# Recognizing a charged helical surface on a DUF465 protein

A helical surface crowded with glutamate, lysine and arginine is an awkward site for an antibody. Its side chains are flexible and well solvated, so a binder must compensate for the water it displaces and the motion it restricts. Here an antibody Fv faces such a surface on a bacterial DUF465 domain-containing protein.

Target sequence: MPDKELIARLMKENEEFRVLREEHLEFERQIEALKKRKPRGDSTHFEIETIKKKKLKGKDKMEVILTKYR

Starting Fv: VH: QVQLVQSGGGVVQPRRSLRLSCAASGFTFSDYFMHWVRQAPGKGLEWVAVIFLSNVSQYYADSVKGRFTVSRDNSKNTLYLQMNSLRAEDTSVYYCARPQGDDGSGYYSARPLDTWGQGTLVTVSS VL: QPVLTQPPSASGSPGQRVTISCSGSSSDFGSSLVNWYQQLPGTAPKLLIYSNNNRPSGVPDRFSGSKSGTSASLAISGLQSEDEAVYYCAARNPKKPKQWVFGGGTKLTVL

All structures and outcomes come from computational prediction, and none is measured. Residues are numbered sequentially along each chain, without an antibody numbering scheme. Each trial alters the best design so far, called the reference, and is compared with it.

## Trial 1: light-chain P97->S

Light-chain P97->S, in CDR-L3, ranks higher than the starting design. The proline rests against target E22, whereas the serine forms a hydrogen bond to it. Proline has no donor to offer a carboxylate, so the gain plausibly comes from giving this glutamate a polar partner. The change is carried forward.

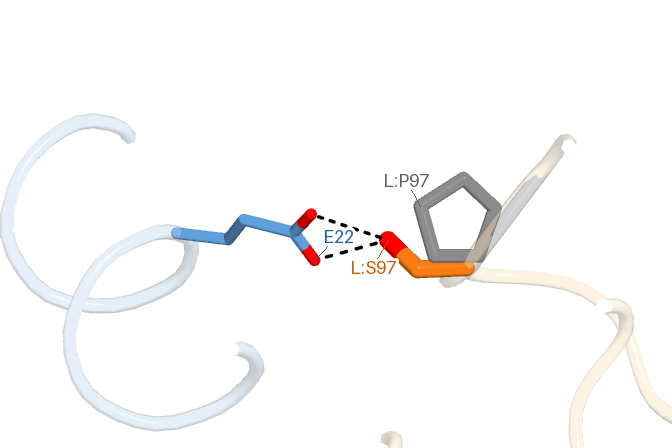
Light-chain P97->S beside target E22, with the old side chain in gray, the new one in orange and the target in blue. In every panel, a dashed line is a polar contact in that particular model; the description keeps to bonds found in a majority of the models.

## Trial 2: heavy-chain F52->L/S57->R/D102->N

Heavy-chain F52->L/S57->R/D102->N scores below the reference. Beforehand, F52 in CDR-H2 lies against target E26 and Q30, while its neighbour S57 hydrogen-bonds to target E26 and R29 and touches Q30. In CDR-H3, D102 forms a salt bridge with target K61. The variant cannot be placed reliably, so its contacts are unknown and no single change can be blamed. All three are dropped.

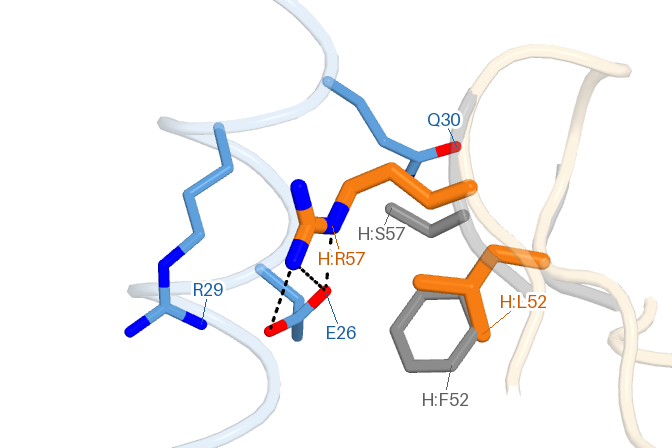
Heavy-chain F52->L/S57->R with target E26, R29 and Q30.

## Trial 3: heavy-chain S109->R

Heavy-chain S109->R, in CDR-H3, ranks about level with the reference. The serine holds target E23 through backbone and side-chain hydrogen bonds. Arginine instead makes a salt bridge with target E16, but also lies against the like-charged K61. Elsewhere, heavy-chain Y108 gains contact with target K57 and G58, and heavy-chain S57 loses its bond to target R29. Gains and losses appear to cancel, and the serine stays.

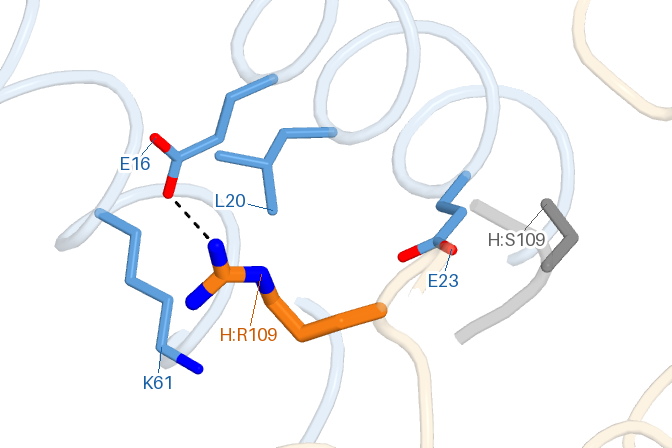
Heavy-chain S109->R with target E16, L20, E23 and K61, the old binder superimposed on the new pose.

## Trial 4: light-chain S31->G

With light-chain S31->G, in CDR-L1, the modelled interface deteriorates. The serine sits against target E13, while the glycine variant has no dependable position on the target. Removing the side chain may cost that contact or make the loop too flexible. The reference is retained.

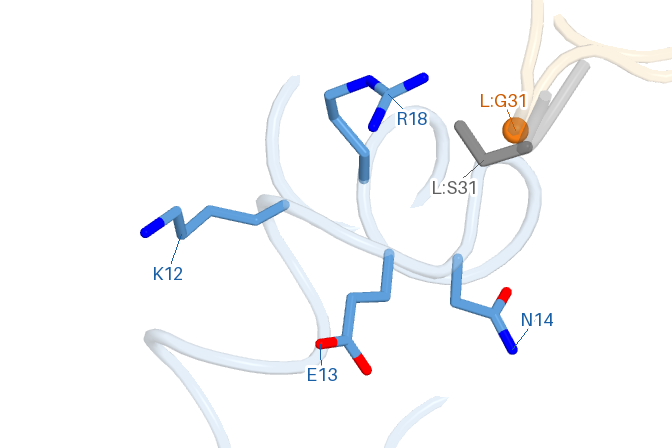
Light-chain S31->G near target K12, E13, N14 and R18.

## Trial 5: light-chain R92->P

Light-chain R92->P, in CDR-L3, ranks lower. In this reference the arginine leans on target E15; with proline, the arrangement of the complex becomes uncertain. Proline removes a long side chain and constrains the backbone, so it may disturb the loop as well as the contact. The change is discarded.

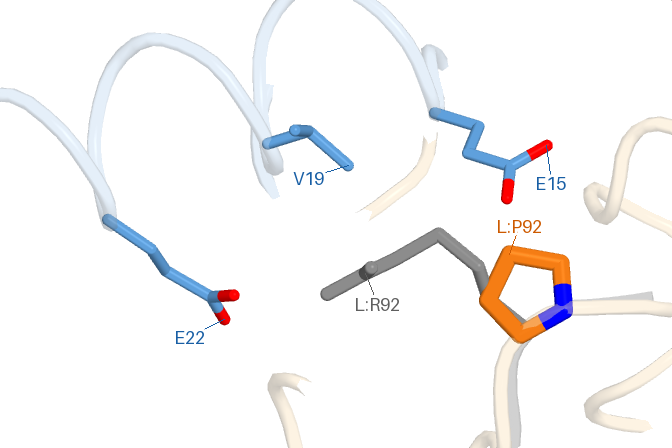
Light-chain R92->P with target E15, V19 and E22.

## Trial 6: light-chain K98->F

The modelled interface improves with light-chain K98->F, also in CDR-L3. Despite its complementary charge, the lysine only grazes target E22 and E26. Phenylalanine settles against E22, E23 and E26. Heavy-chain Y108 also gains contact with target E23, and light-chain R92 forms a salt bridge with target E22, although heavy-chain V56 leaves target A33.

Each glutamate carries methylene groups beneath its carboxylate, and a ring probably covers these better than a mobile lysine does. This variant becomes the reference.

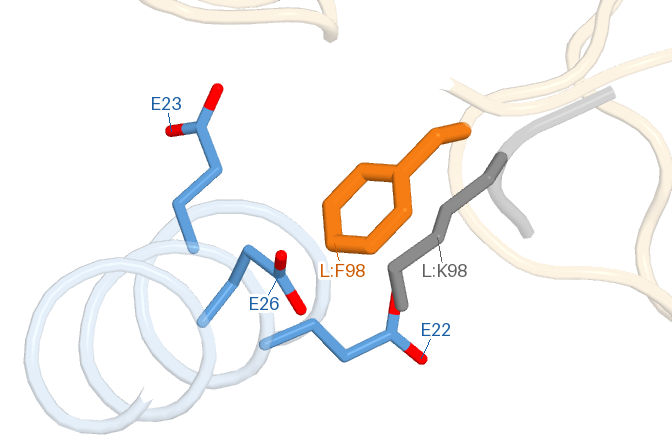
Light-chain K98->F with target E22, E23 and E26.

## Trial 7: heavy-chain S57->D

Heavy-chain S57->D scores far below the reference. The CDR-H2 serine hydrogen-bonds to target E26 and touches Q30. Aspartate does neither, and it places a negative charge near E26. The salt bridges from heavy-chain D31 to target K54 and from light-chain R92 to target E22 disappear, as does the hydrogen bond from light-chain S31 to target R18. The likely cause is the loss of a compact donor, aggravated here by repulsion. Serine is kept.

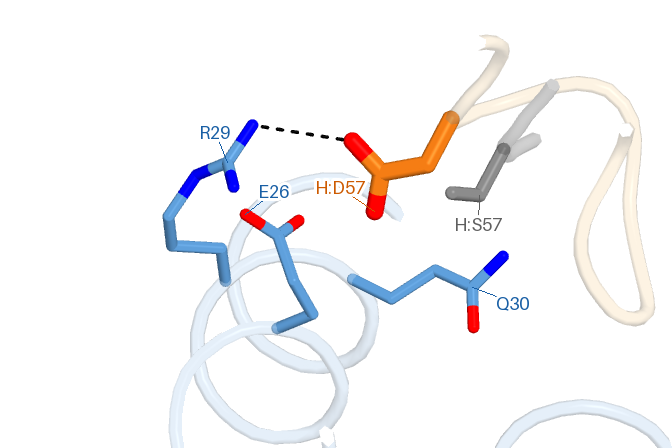
Heavy-chain S57->D beside target E26, R29 and Q30.

## Trial 8: light-chain R92->Y

Light-chain R92->Y leaves the ranking essentially unchanged. Tyrosine keeps the arginine's contact with target V19 but gives up E15 and the salt bridge to E22. Heavy-chain Y107 gains contact with V19, heavy-chain D31 trades its salt bridge with target K54 for a backbone hydrogen bond, and light-chain S31 loses its bond to target R18. Positive charge thus seems dispensable here, which suggests that proline's cost lies in its shape. Arginine remains in the reference.

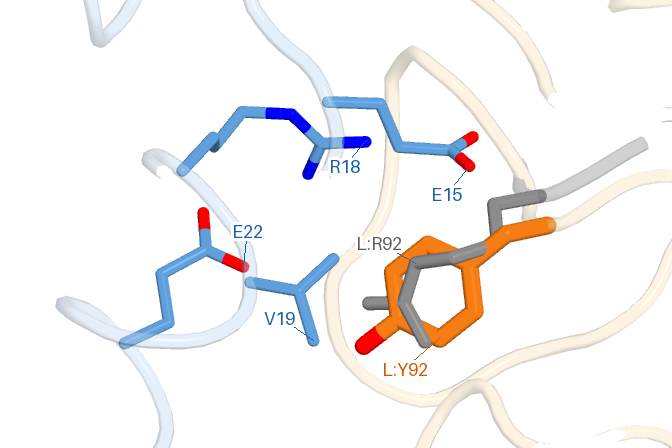
Light-chain R92->Y among target E15, R18, V19 and E22.

## Trial 9: heavy-chain S57->D with light-chain L33->G/K96->G

Heavy-chain S57->D together with light-chain L33->G/K96->G ranks far lower. In the reference, heavy-chain S57 engages target E26 and Q30, light-chain L33 in CDR-L1 touches target E15 and makes a backbone hydrogen bond to it, and light-chain K96 in CDR-L3 has no consistent partner. No trustworthy complex emerges for the variant. Since S57->D alone causes a large drop, the effect of the glycines cannot be read, and none of the changes is kept.

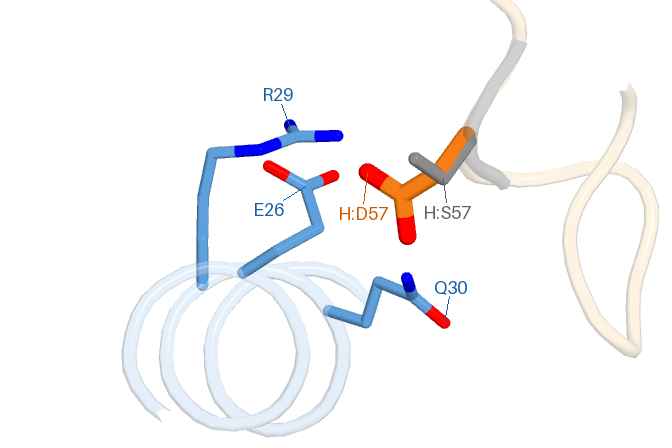
Heavy-chain S57->D with target E26, R29 and Q30, the variant superimposed on the earlier design's pose.

## Trial 10: light-chain L33->I

Light-chain L33->I scores on a par with the reference. Like leucine, isoleucine lies against target E15 and preserves the backbone hydrogen bond to it. The links from light-chain S31 to target R18 and from light-chain R92 to target E22 lapse without evident cost. The position appears indifferent to where this side chain branches, and leucine stays.

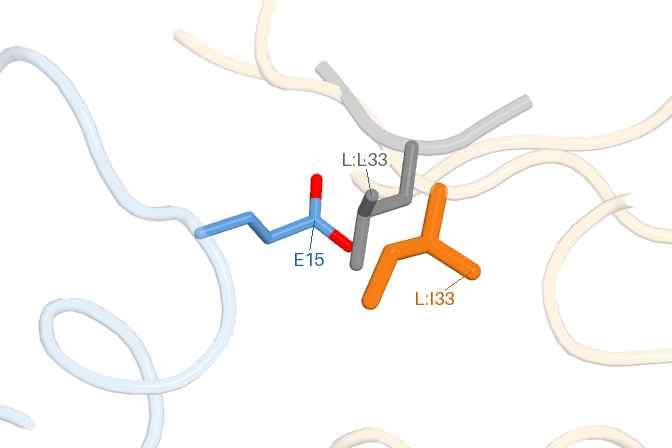
Light-chain L33->I beside target E15.

## Trial 11: heavy-chain S57->H

With heavy-chain S57->H, the modelled interface deteriorates sharply. The prediction is too uncertain to show what replaces the serine's contacts with target E26 and Q30. Histidine carries no negative charge, so repulsion cannot account for every loss at this position. A need for a small side chain with a well-placed donor would fit both histidine and aspartate. The reference stands.

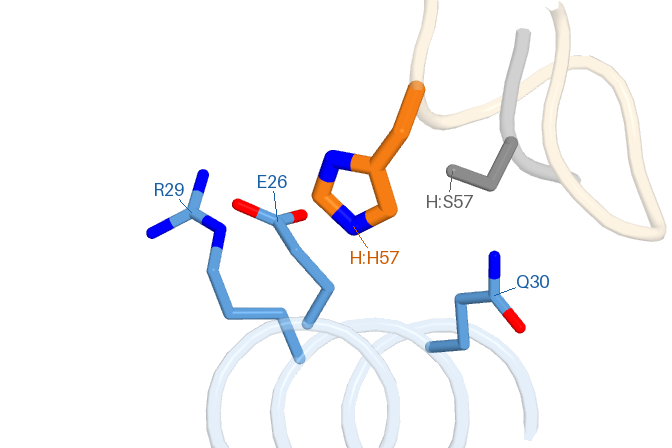
Heavy-chain S57->H near target E26, R29 and Q30.

## Trial 12: heavy-chain L53->F/A110->L with light-chain L33->Y

Heavy-chain L53->F/A110->L combined with light-chain L33->Y ranks far higher. Each new residue keeps its predecessor's contacts and extends them. Heavy-chain F53, in CDR-H2, still meets target K54 and now reaches F27. Heavy-chain L110, in CDR-H3, covers target E15 and E16 as well as the V19 that alanine touches. Light-chain Y33 retains the packing and backbone bond at target E15, and adds packing and a hydrogen bond at E16.

Around them, heavy-chain Y108 gains contact with target F27 and light-chain R92 forms a salt bridge with target E15. Heavy-chain D31 loses its bridge to target K54, while heavy-chain F33 and F52 part from target F27 and Q30, respectively. Fuller coverage of the helical surface probably explains the gain, though this trial cannot apportion it. All three changes enter the reference.

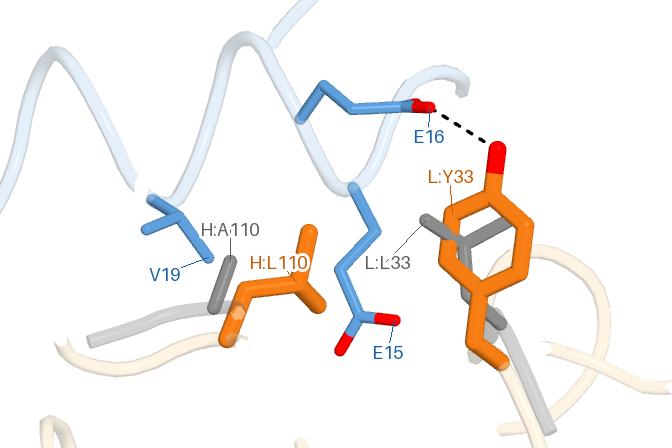
Heavy-chain A110->L and light-chain L33->Y with target E15, E16 and V19.

## Trial 13: light-chain S31->Y

Light-chain S31->Y ranks about the same as the new reference. The serine now touches target E13 and hydrogen-bonds to R18 and the backbone of K12. Tyrosine keeps only the E13 contact. Taken with the glycine trial, this suggests that having a side chain matters more here than these particular hydrogen bonds. The change is not adopted.

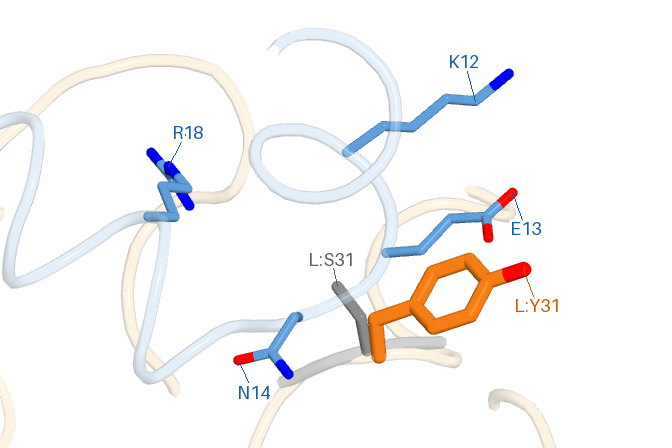
Light-chain S31->Y with target K12, E13, N14 and R18.

## Trial 14: heavy-chain L110->I

Heavy-chain L110->I scores far below the reference. Both isomers touch target E15, E16 and V19, so their own contacts do not explain the drop. Elsewhere, heavy-chain Y108 leaves target F27, light-chain Y33 loses its packing against target E16, and light-chain R92 loses its salt bridge with target E15, although heavy-chain D31 regains its bridge to target K54. Unlike alanine and leucine, isoleucine branches next to the backbone, which may displace the surrounding loops. Leucine is retained.

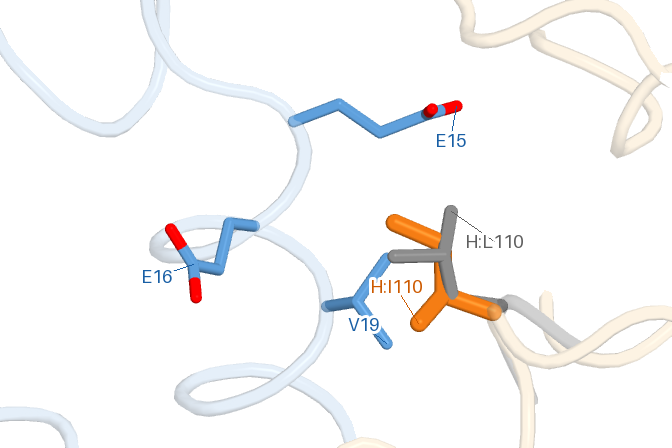
Heavy-chain L110->I beside target E15, E16 and V19.

## Trial 15: heavy-chain V56->H/S57->Q with light-chain F98->R

Heavy-chain V56->H/S57->Q with light-chain F98->R makes the modelled interface deteriorate severely. In the reference, heavy-chain V56 in CDR-H2 rests on target Q30 and L34, heavy-chain S57 bonds to target E26, and light-chain F98 spans target E22, E23 and E26. The variant's placement is too doubtful to assign contacts. Earlier trials make the lost serine a suspect, but either other change could contribute. All are set aside.

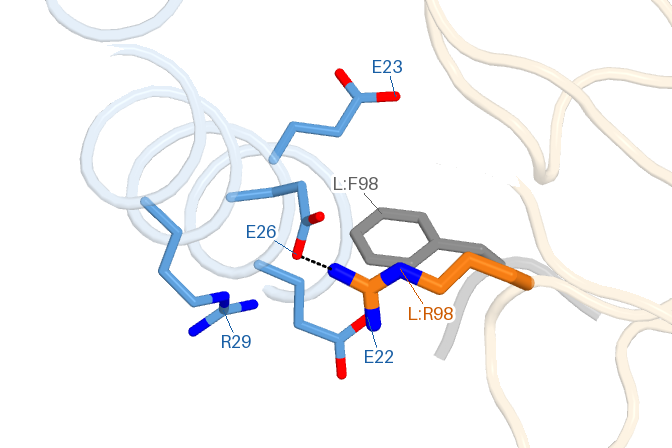
Light-chain F98->R with target E22, E23, E26 and R29.

## Trial 16: heavy-chain S57->E

Heavy-chain S57->E ranks far lower. Glutamate touches target E26, but brings a like charge where serine offers a hydrogen bond, and the Q30 contact goes. Heavy-chain S54 loses its bond to target E47, and light-chain S31 separates from target K12 and E13. Heavy-chain D31, F33 and F52 recover their contacts with target K54, F27 and Q30, respectively, apparently without compensating. The result again points to a need for a small donor, and the serine stays.

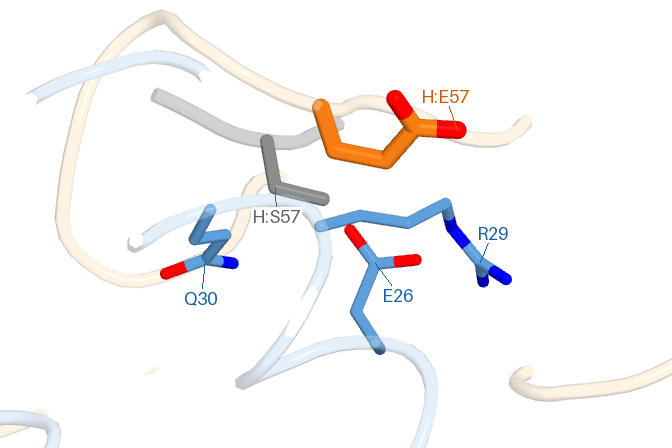
Heavy-chain S57->E with target E26, R29 and Q30.

## The resulting design

The best design is the reference established in trial 12. It carries heavy-chain L53->F/A110->L and light-chain L33->Y/P97->S/K98->F, ranks far higher than the start, and has a confidently predicted interface.

Final Fv: VH: QVQLVQSGGGVVQPRRSLRLSCAASGFTFSDYFMHWVRQAPGKGLEWVAVIFFSNVSQYYADSVKGRFTVSRDNSKNTLYLQMNSLRAEDTSVYYCARPQGDDGSGYYSLRPLDTWGQGTLVTVSS VL: QPVLTQPPSASGSPGQRVTISCSGSSSDFGSSYVNWYQQLPGTAPKLLIYSNNNRPSGVPDRFSGSKSGTSASLAISGLQSEDEAVYYCAARNPKKSFQWVFGGGTKLTVL

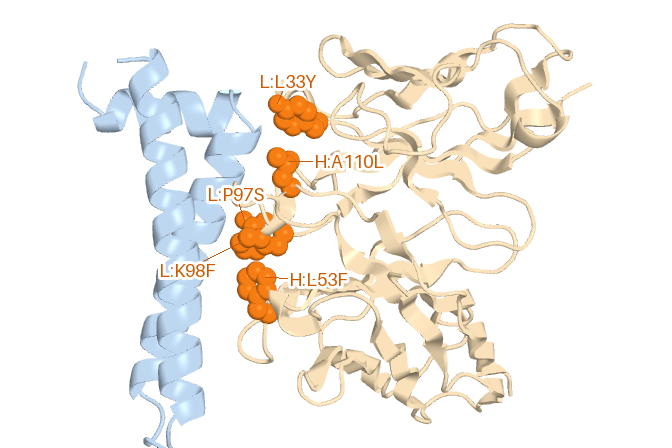
The whole final complex, with the target in pale blue, the binder in pale orange and the side chains that differ from the start as orange spheres.

## What this target wants from a binder

The predictions favor meeting the target's glutamates largely with neutral hydrogen-bond donors. Heavy-chain S57 and Y59 serve target E26, heavy-chain S109 serves target E23, and light-chain S97 and Y33 serve target E22 and E16. Heavy-chain S57 appears especially demanding, since every variant that replaces it ranks lower.

They also favor broad aromatic and aliphatic side chains laid across the charged surface. Light-chain F98, over target E22, E23 and E26, is the isolated example. Heavy-chain F53 against target F27 and K54, heavy-chain L110 against target E15, E16 and V19, and light-chain Y33 are favored as a group. Light-chain positions 31 and 92 are more permissive, each accepting tyrosine.

The predictions disfavor acidic or bulky residues at heavy-chain 57, isoleucine at heavy-chain 110, glycine at light-chain 31 and proline at light-chain 92. Extra positive charge brings no net gain where it is tried. On this surface, predicted binding seems to depend more on close fit and well-placed donors than on opposite charge alone.